# Fitting a minibinder to the helical face of a Rhodococcus YCII-related protein

How does a binder grip a surface where small nonpolar patches sit among charged and polar side chains? That was the problem posed by a YCII-related domain-containing protein from Rhodococcus. Its helices offered alanine, tryptophan, proline and isoleucine to pack against, but also acids, amides and an arginine, groups that are costly to strip of water unless they find a new partner.

The target sequence, possibly one domain of the full protein: MPLFVVEYTYSAHTAAGRDTYRSAHRAWLSELVDRQIVIACGPYADDSGAFILVESDTTATVAQLFTQDPFVIHELVPEHRILEWTPVMGRLPISHGNDASDQPQCGNRDHRAEPGQRGRVRTESIDS

The starting minibinder, 80 residues long: GKSFEDFSPEEKKRIVEEFRRLSEKILKKLRKRKGIPPSYLEFVEDQLERIEEKMKEVGGQRFENRLAYGLVLLEEAAKQ

A script chose the substitutions, and each mutant was built on the best design so far and compared with it. All structures were predicted by computer, and all outcomes were calculated from their interfaces rather than measured.

## The polar contacts of helices 2 and 3

In the starting model, the binder's helix 3 lay across the target's nonpolar patch, while helix 2 reached its charged residues. The first mutant, Q47F+R66K, changed both helices. Binder Gln47 had grazed target Glu31 and Arg35, and binder Arg66 had formed a salt bridge with target Asp102. After these substitutions, the binder was predicted to hold the target far more loosely than the starting design did. No reliable binding pose emerged. Lysine keeps arginine's charge, so a positive charge at position 66 was apparently not enough to preserve the complex.

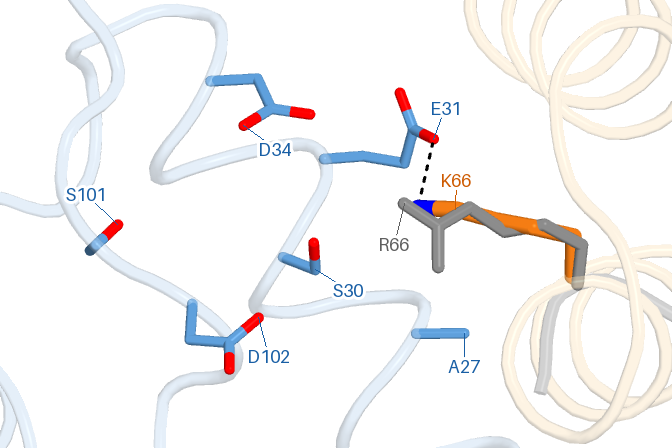
R66K near target Glu31, Asp34 and Asp102, with the old side chain in gray, the new one in orange and target residues in blue. Each close-up shows one of several predicted models, with close polar atoms joined by dashes; a bond that most other predictions lack is treated as absent in the text.

Y40E+R50Q+R66E+E75R rearranged the binder's charges. Besides replacing Arg66, it removed Arg50, which had packed against the like-charged target Arg35, and Tyr40 and Glu75, which had brushed target Gln68 and His74, respectively. Predicted affinity fell sharply, and the binder could not be placed with confidence. Glu66 may have been repelled by nearby target acids, though any of the four changes could have contributed.

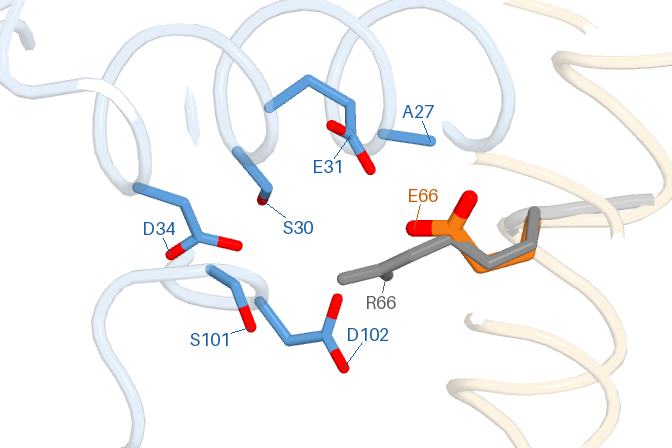
R66E laid onto the earlier pose, near target Glu31, Asp34 and Asp102.

Q47P+R66Y again replaced the binder's lightly touching Gln47 and salt-bridging Arg66. The modelled complex was likely much looser than with the best design so far. Its geometry was uncertain, leaving no contacts to explain the result or single out either substitution.

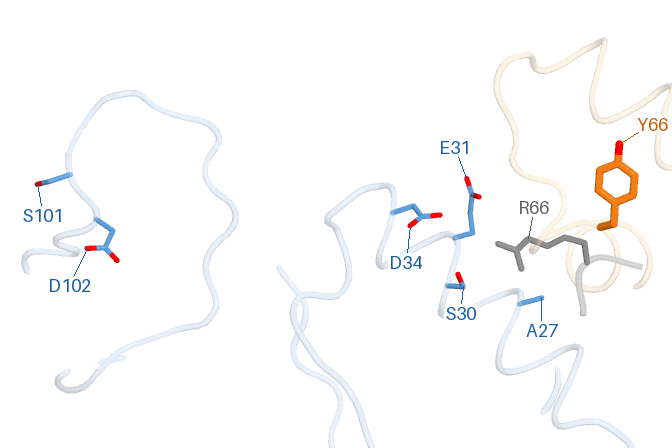
R66Y with target Ala27, Glu31 and Asp102.

P37K+E49K put lysines in a binder loop and in helix 2, where neither original residue had steady contact with the target. The binder was expected to hold on far more weakly, and it found no dependable pose. Direct contacts did not explain this, although losing a proline can make a loop floppier.

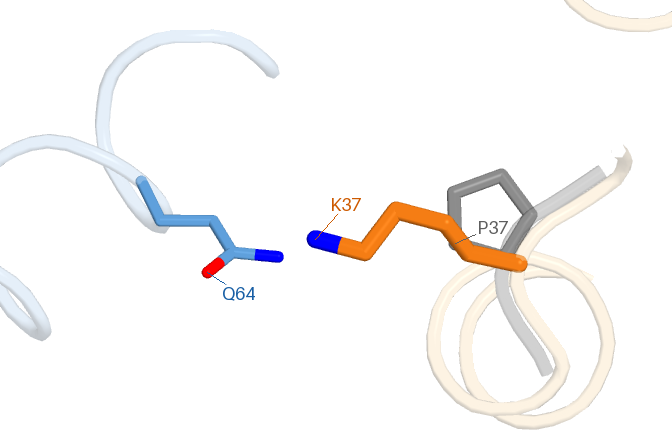
P37K laid onto the earlier pose, with target Gln64.

R50W+K54Y exchanged two positive binder residues for aromatics. Arg50 had rested against target Arg35, and Lys54 had formed a salt bridge with target Asp34. Computed affinity dropped steeply, with no clear docking arrangement. The substitutions removed a possible repulsion but also an attraction, and two bulky rings may have suited this charged region poorly.

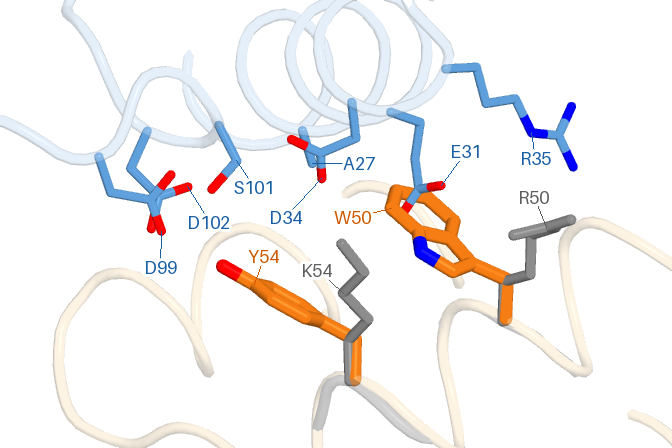
R50W+K54Y laid onto the earlier pose, near target Glu31, Asp34 and Arg35.

D46E+E49K+G59N+R66W altered two salt bridges, from binder Asp46 to target Arg35 and from binder Arg66 to target Asp102. The binder's Glu49 and Gly59 had no regular partners. The predicted complex was much looser and its pose unresolved. Disturbing both ion pairs was one possible cause, but the changes were not tested separately.

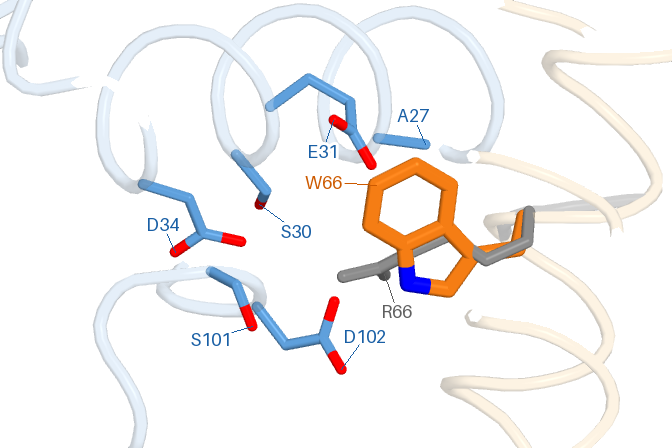
R66W laid onto the earlier pose, near target Ala27, Glu31 and Asp102.

## Helix 3 and the surface around target Ser23 and Ala27

N65Y+V72W enlarged two binder side chains. Asn65 had hydrogen-bonded to target Ser23, and Val72 had nestled against target Tyr21 and Pro70. Afterwards, the binder's predicted grip was far weaker. No trustworthy pose remained, perhaps because the rings needed more room than these sites allowed.

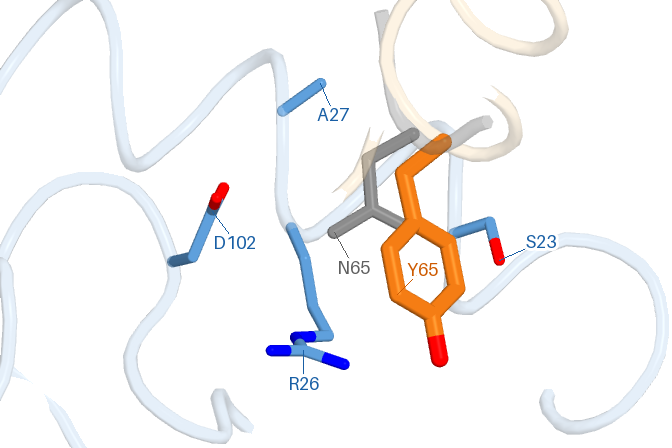
N65Y laid onto the earlier pose, beside target Ser23, Arg26 and Ala27.

Q61L+R62Y modified the start of helix 3, where binder Gln61 had skimmed target Ser23 and binder Arg62 had leaned on target Asp102. Modelled affinity fell a long way, and the binder's placement became uncertain. Losing a positive charge near an acid might have contributed.

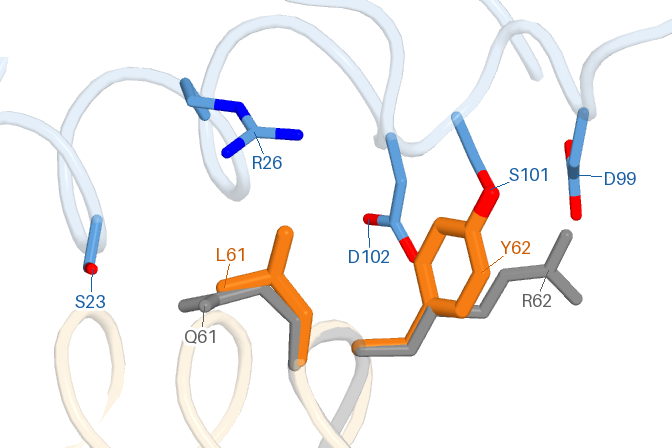
Q61L+R62Y laid onto the earlier pose, near target Ser23, Arg26 and Asp102.

V16I+R66Y paired a change at binder Val16, which sat in helix 1 without steady target contact, with removal of the Arg66 bridge to target Asp102. The modelled complex was likely tighter than with the starting design, and this mutant became the best design so far.

Tyr66 packed against target Ala27 and Glu31 and hydrogen-bonded to Glu31. Tyrosine plausibly suited the spot because its ring can cover an alanine while its hydroxyl satisfies a carboxylate. In this model, binder Arg50 also formed a salt bridge with Glu31. Yet R66Y had fared badly alongside Q47P, so it could not take sole credit. Ile16 made no steady target contact, but may have helped the binder's own packing. Both substitutions were carried forward.

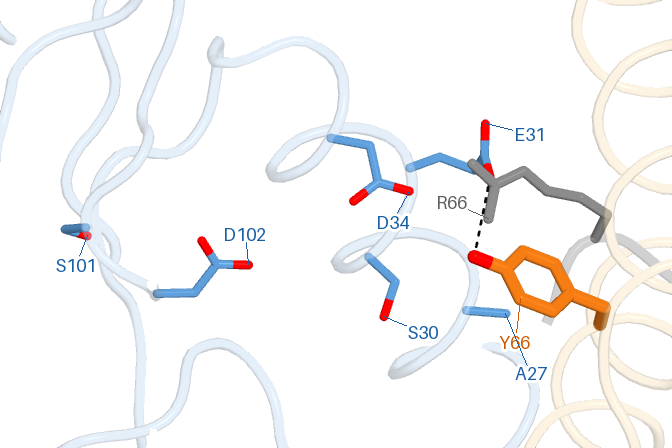
R66Y with target Ala27, Ser30, Glu31 and Asp102.

R50V+N65G trimmed two binder residues: Arg50, now paired with target Glu31, and Asn65, the partner of target Ser23. The binder was predicted to hold on far more loosely than the best design so far, and had no convincing pose. Neither replacement could supply the old polar side-chain contact, and glycine may also have weakened helix 3.

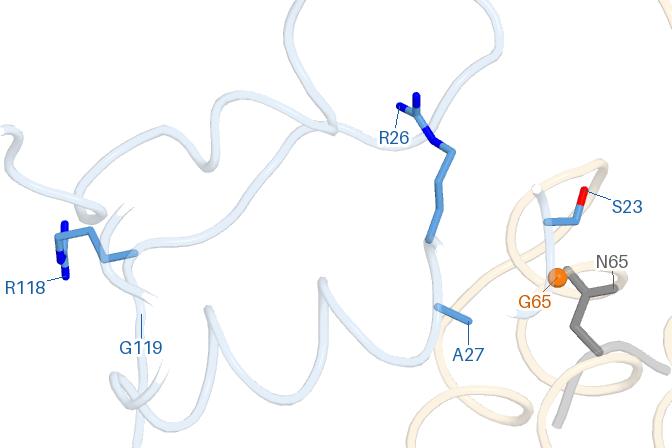
N65G with target Ser23, Arg26 and Ala27.

R62K+Y66Q+Y69R+E75D replaced both Tyr66 and binder Tyr69, which had covered target Ala24, Ala27, Trp28 and Pro70. Binder Arg62 no longer had a steady partner, and Glu75 only brushed target His74. Predicted affinity dropped heavily, and no reliable complex formed. Trading two rings for flexible polar chains probably left the nonpolar patch poorly covered.

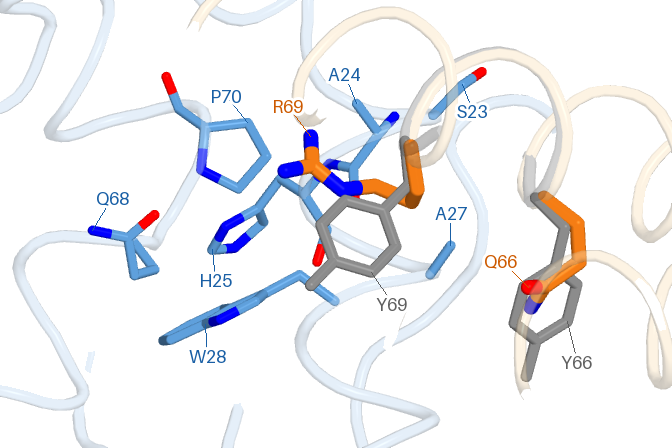
Y66Q+Y69R laid onto the earlier pose, near target Ala24, Ala27, Trp28 and Pro70.

## Across the two-helix face

Y40Q+Q47R+R50Y+N65V changed the binder's glancing contacts at Tyr40 and Gln47, along with the Arg50 bridge to target Glu31 and the Asn65 bond to target Ser23. The computed complex was likely far looser, with no settled geometry. The loss of those same two polar links was again a plausible reason.

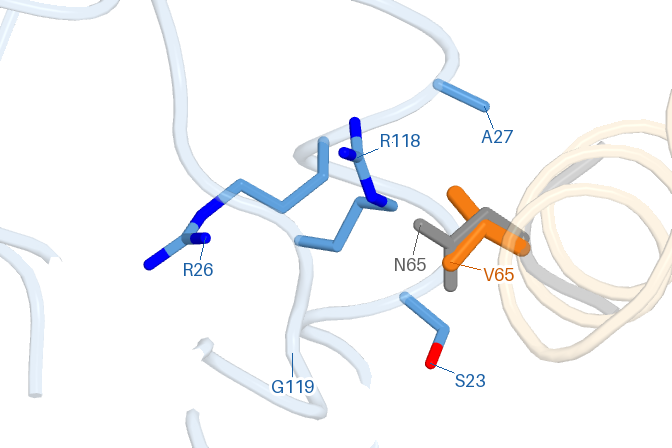
N65V laid onto the earlier pose, beside target Ser23, Arg26 and Ala27.

F43Q+R50N+V72W+E76F replaced four contacting binder residues. Phe43 had lain against target Gln68, Arg50 against Glu31 and Arg35, Val72 against Tyr21 and Pro70, and Glu76 against Ile73. The binder's expected hold was much weaker, and it could not be positioned reliably. Both mutants bearing Trp72 had now lost ground, which suggested crowding without isolating it.

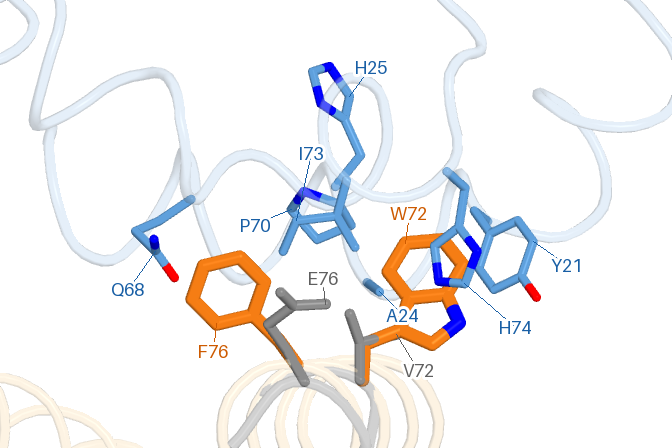
V72W+E76F laid onto the earlier pose, near target Tyr21, Pro70, Ile73 and His74.

I16V+Q47M+N65D+Y66W restored the binder's original valine away from the interface. It also replaced Gln47 at the fringe, Asn65 on target Ser23, and Tyr66 on target Ala27 and Glu31. Computed affinity fell sharply.

Much of the interface survived. Asp65 kept the hydrogen bond to Ser23, Trp66 covered Ala27 and Glu31, and Met47 gained packing against Glu31. However, position 66 lost its hydrogen bond, and binder Arg50 no longer rested on target Arg35. Those losses, the new charge at 65 or the reversal at 16 could each have mattered.

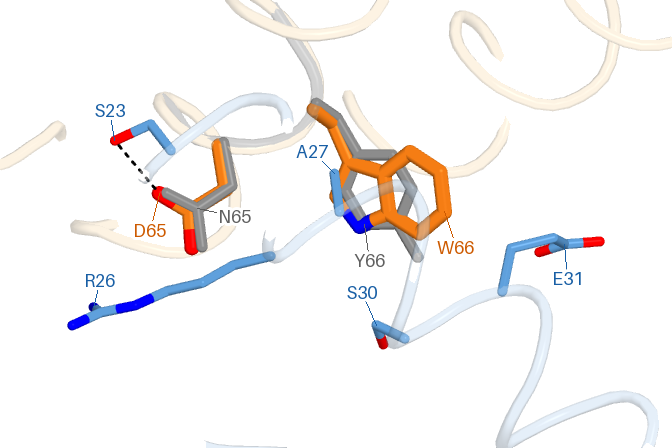
N65D+Y66W with the old binder laid onto the new pose, beside target Ser23, Ala27 and Glu31.

E42R+Q47P+E49K+E76K turned three binder acids into bases and put a proline in helix 2. Glu42 and Glu49 had lacked steady target contacts, Gln47 had grazed target Glu31 and Arg35, and Glu76 had packed against target Ile73. The predicted complex was far tighter than with the best design so far, and all four substitutions were carried forward.

The binder shifted on the target. Lys76 kept the Ile73 contact and hydrogen-bonded to the backbone of target Thr67, while Pro47 lightly touched target Gln68. Binder Phe43 gained packing against target Gln64 and Leu65, plus a backbone hydrogen bond to Gln68. In exchange, the binder gave up the Asp46 bridge to Arg35, the Tyr66 hydrogen bond to Glu31 and the Ala68 contact with Ser23.

Lysine may have suited position 76 because its carbon chain can lie along isoleucine while its amine reaches a backbone carbonyl. The added positive charge may also have complemented the target's acids. Proline often bends a helix, which might have helped reposition Phe43. Still, Q47P and E49K had both appeared in much poorer mutants, so the gain could only be assigned to the combination.

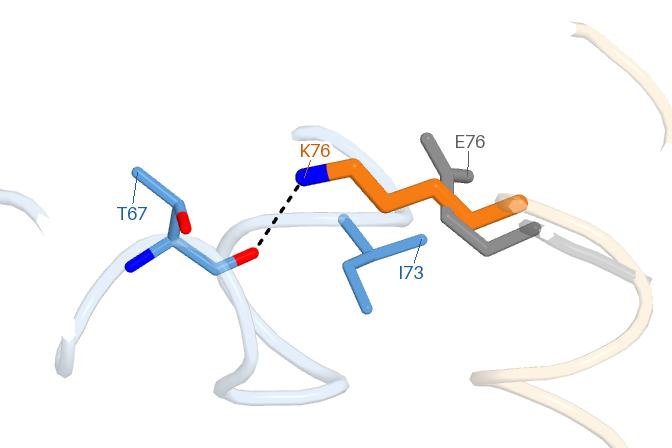
E76K with target Thr67 and Ile73.

## Helix 3 from target Ser23 to His74

R62N+N65T+E75Q+K76N changed the binder's unpartnered Arg62 and three of its hydrogen-bonding residues. Asn65 had bonded to target Ser23, Glu75 by now to His74, and Lys76 to Thr67. The binder was predicted to hold on far more loosely than the best design so far, and its pose was unclear. Although all the replacements were polar, they may have lacked the reach, shape or charge for those bonds.

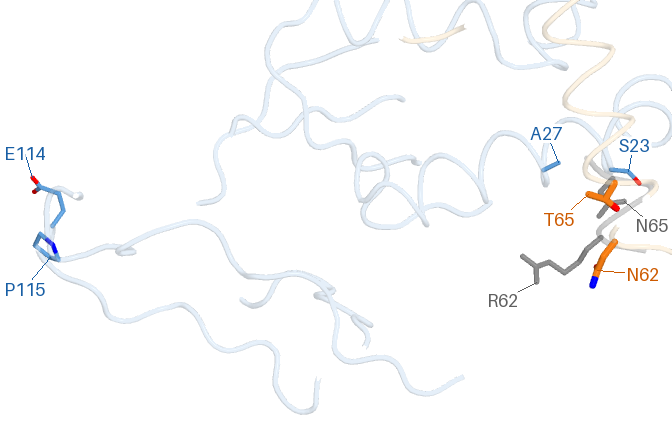
R62N+N65T with target Ser23, Ala27, Glu114 and Pro115.

P47H+N65I+A68Q+K76D again replaced binder Asn65 and Lys76, together with Pro47, near target Gln68, and Ala68, which had sat against target Ala24. Modelled affinity declined steeply, leaving no credible pose. Isoleucine's side chain cannot hydrogen-bond, glutamine may have crowded the close alanine pairing, and aspartate would be a poor partner for a backbone carbonyl.

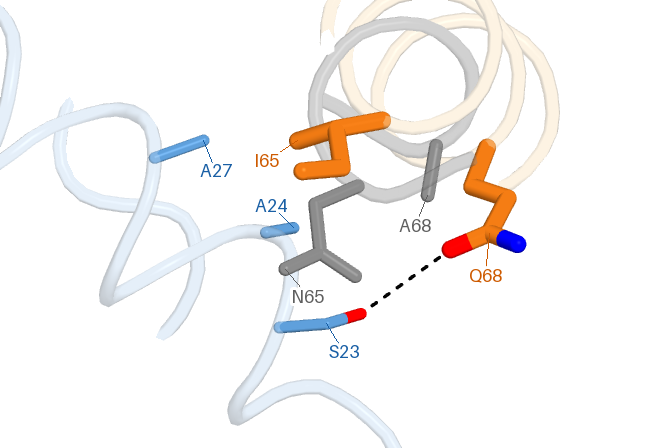
N65I+A68Q with target Ser23, Ala24 and Ala27.

R50V+Y69S shortened binder Arg50, which had contacted target Glu31 and Arg35, and binder Tyr69, which had covered target Ala24, Ala27 and Trp28. The computed complex was likely much looser, and no firm arrangement emerged. The mutant probably sacrificed both a salt bridge and a broad nonpolar contact.

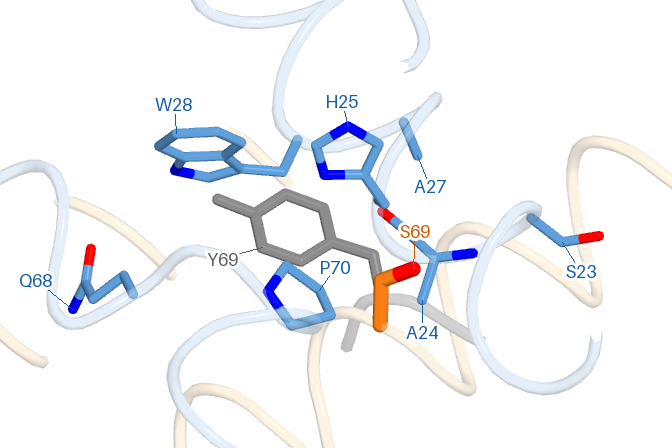
Y69S laid onto the earlier pose, near target Ala24, Ala27 and Trp28.

## The whole interface

The best design overall carried V16I+E42R+Q47P+E49K+R66Y+E76K. Its interface was modelled with confidence, and it was predicted to bind far better than the starting design.

Its sequence: GKSFEDFSPEEKKRIIEEFRRLSEKILKKLRKRKGIPPSYLRFVEDPLKRIEEKMKEVGGQRFENYLAYGLVLLEKAAKQ

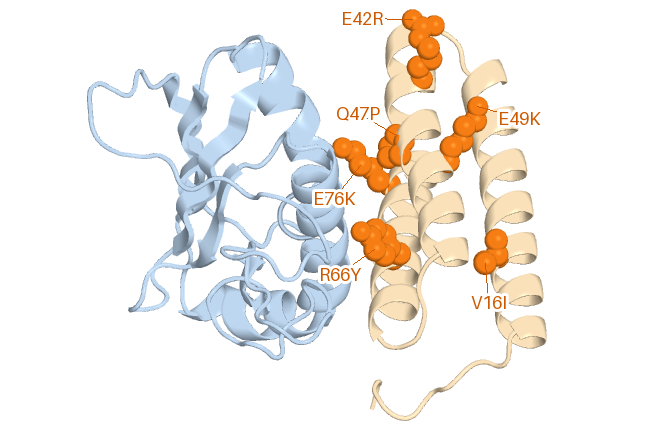
The whole final complex, with the target in pale blue, the binder in pale orange and side chains that differ from the start as orange spheres.

The predictions favored a binder with aromatic rings on both contacting helices: Tyr69 over target Ala24, Ala27 and Trp28, Tyr66 over Ala27 and Glu31, and Phe43 against Gln64, Leu65 and Gln68. Aliphatic binder residues filled in around them, with a small Ala68 on target Ala24, a compact Val72 among Tyr21, Pro70, Ile73 and His74, and Leu73 on Gln68.

Around that packing, they favored long, positive binder side chains, with Arg50 paired to target Glu31, Lys54 to Asp34 and Lys76 to the Thr67 backbone. Binder Asn65 and Glu75 supplied hydrogen bonds to target Ser23 and His74.

They disfavored mutants that removed the rings, enlarged binder positions 68 or 72, or shortened Lys76. Every mutant that replaced Asn65 or Arg50 also fared far worse, even though Arg50 sat beside a like charge. Because substitutions always came in groups, these preferences are best read as a description of a favored combination, with each position's share still uncertain.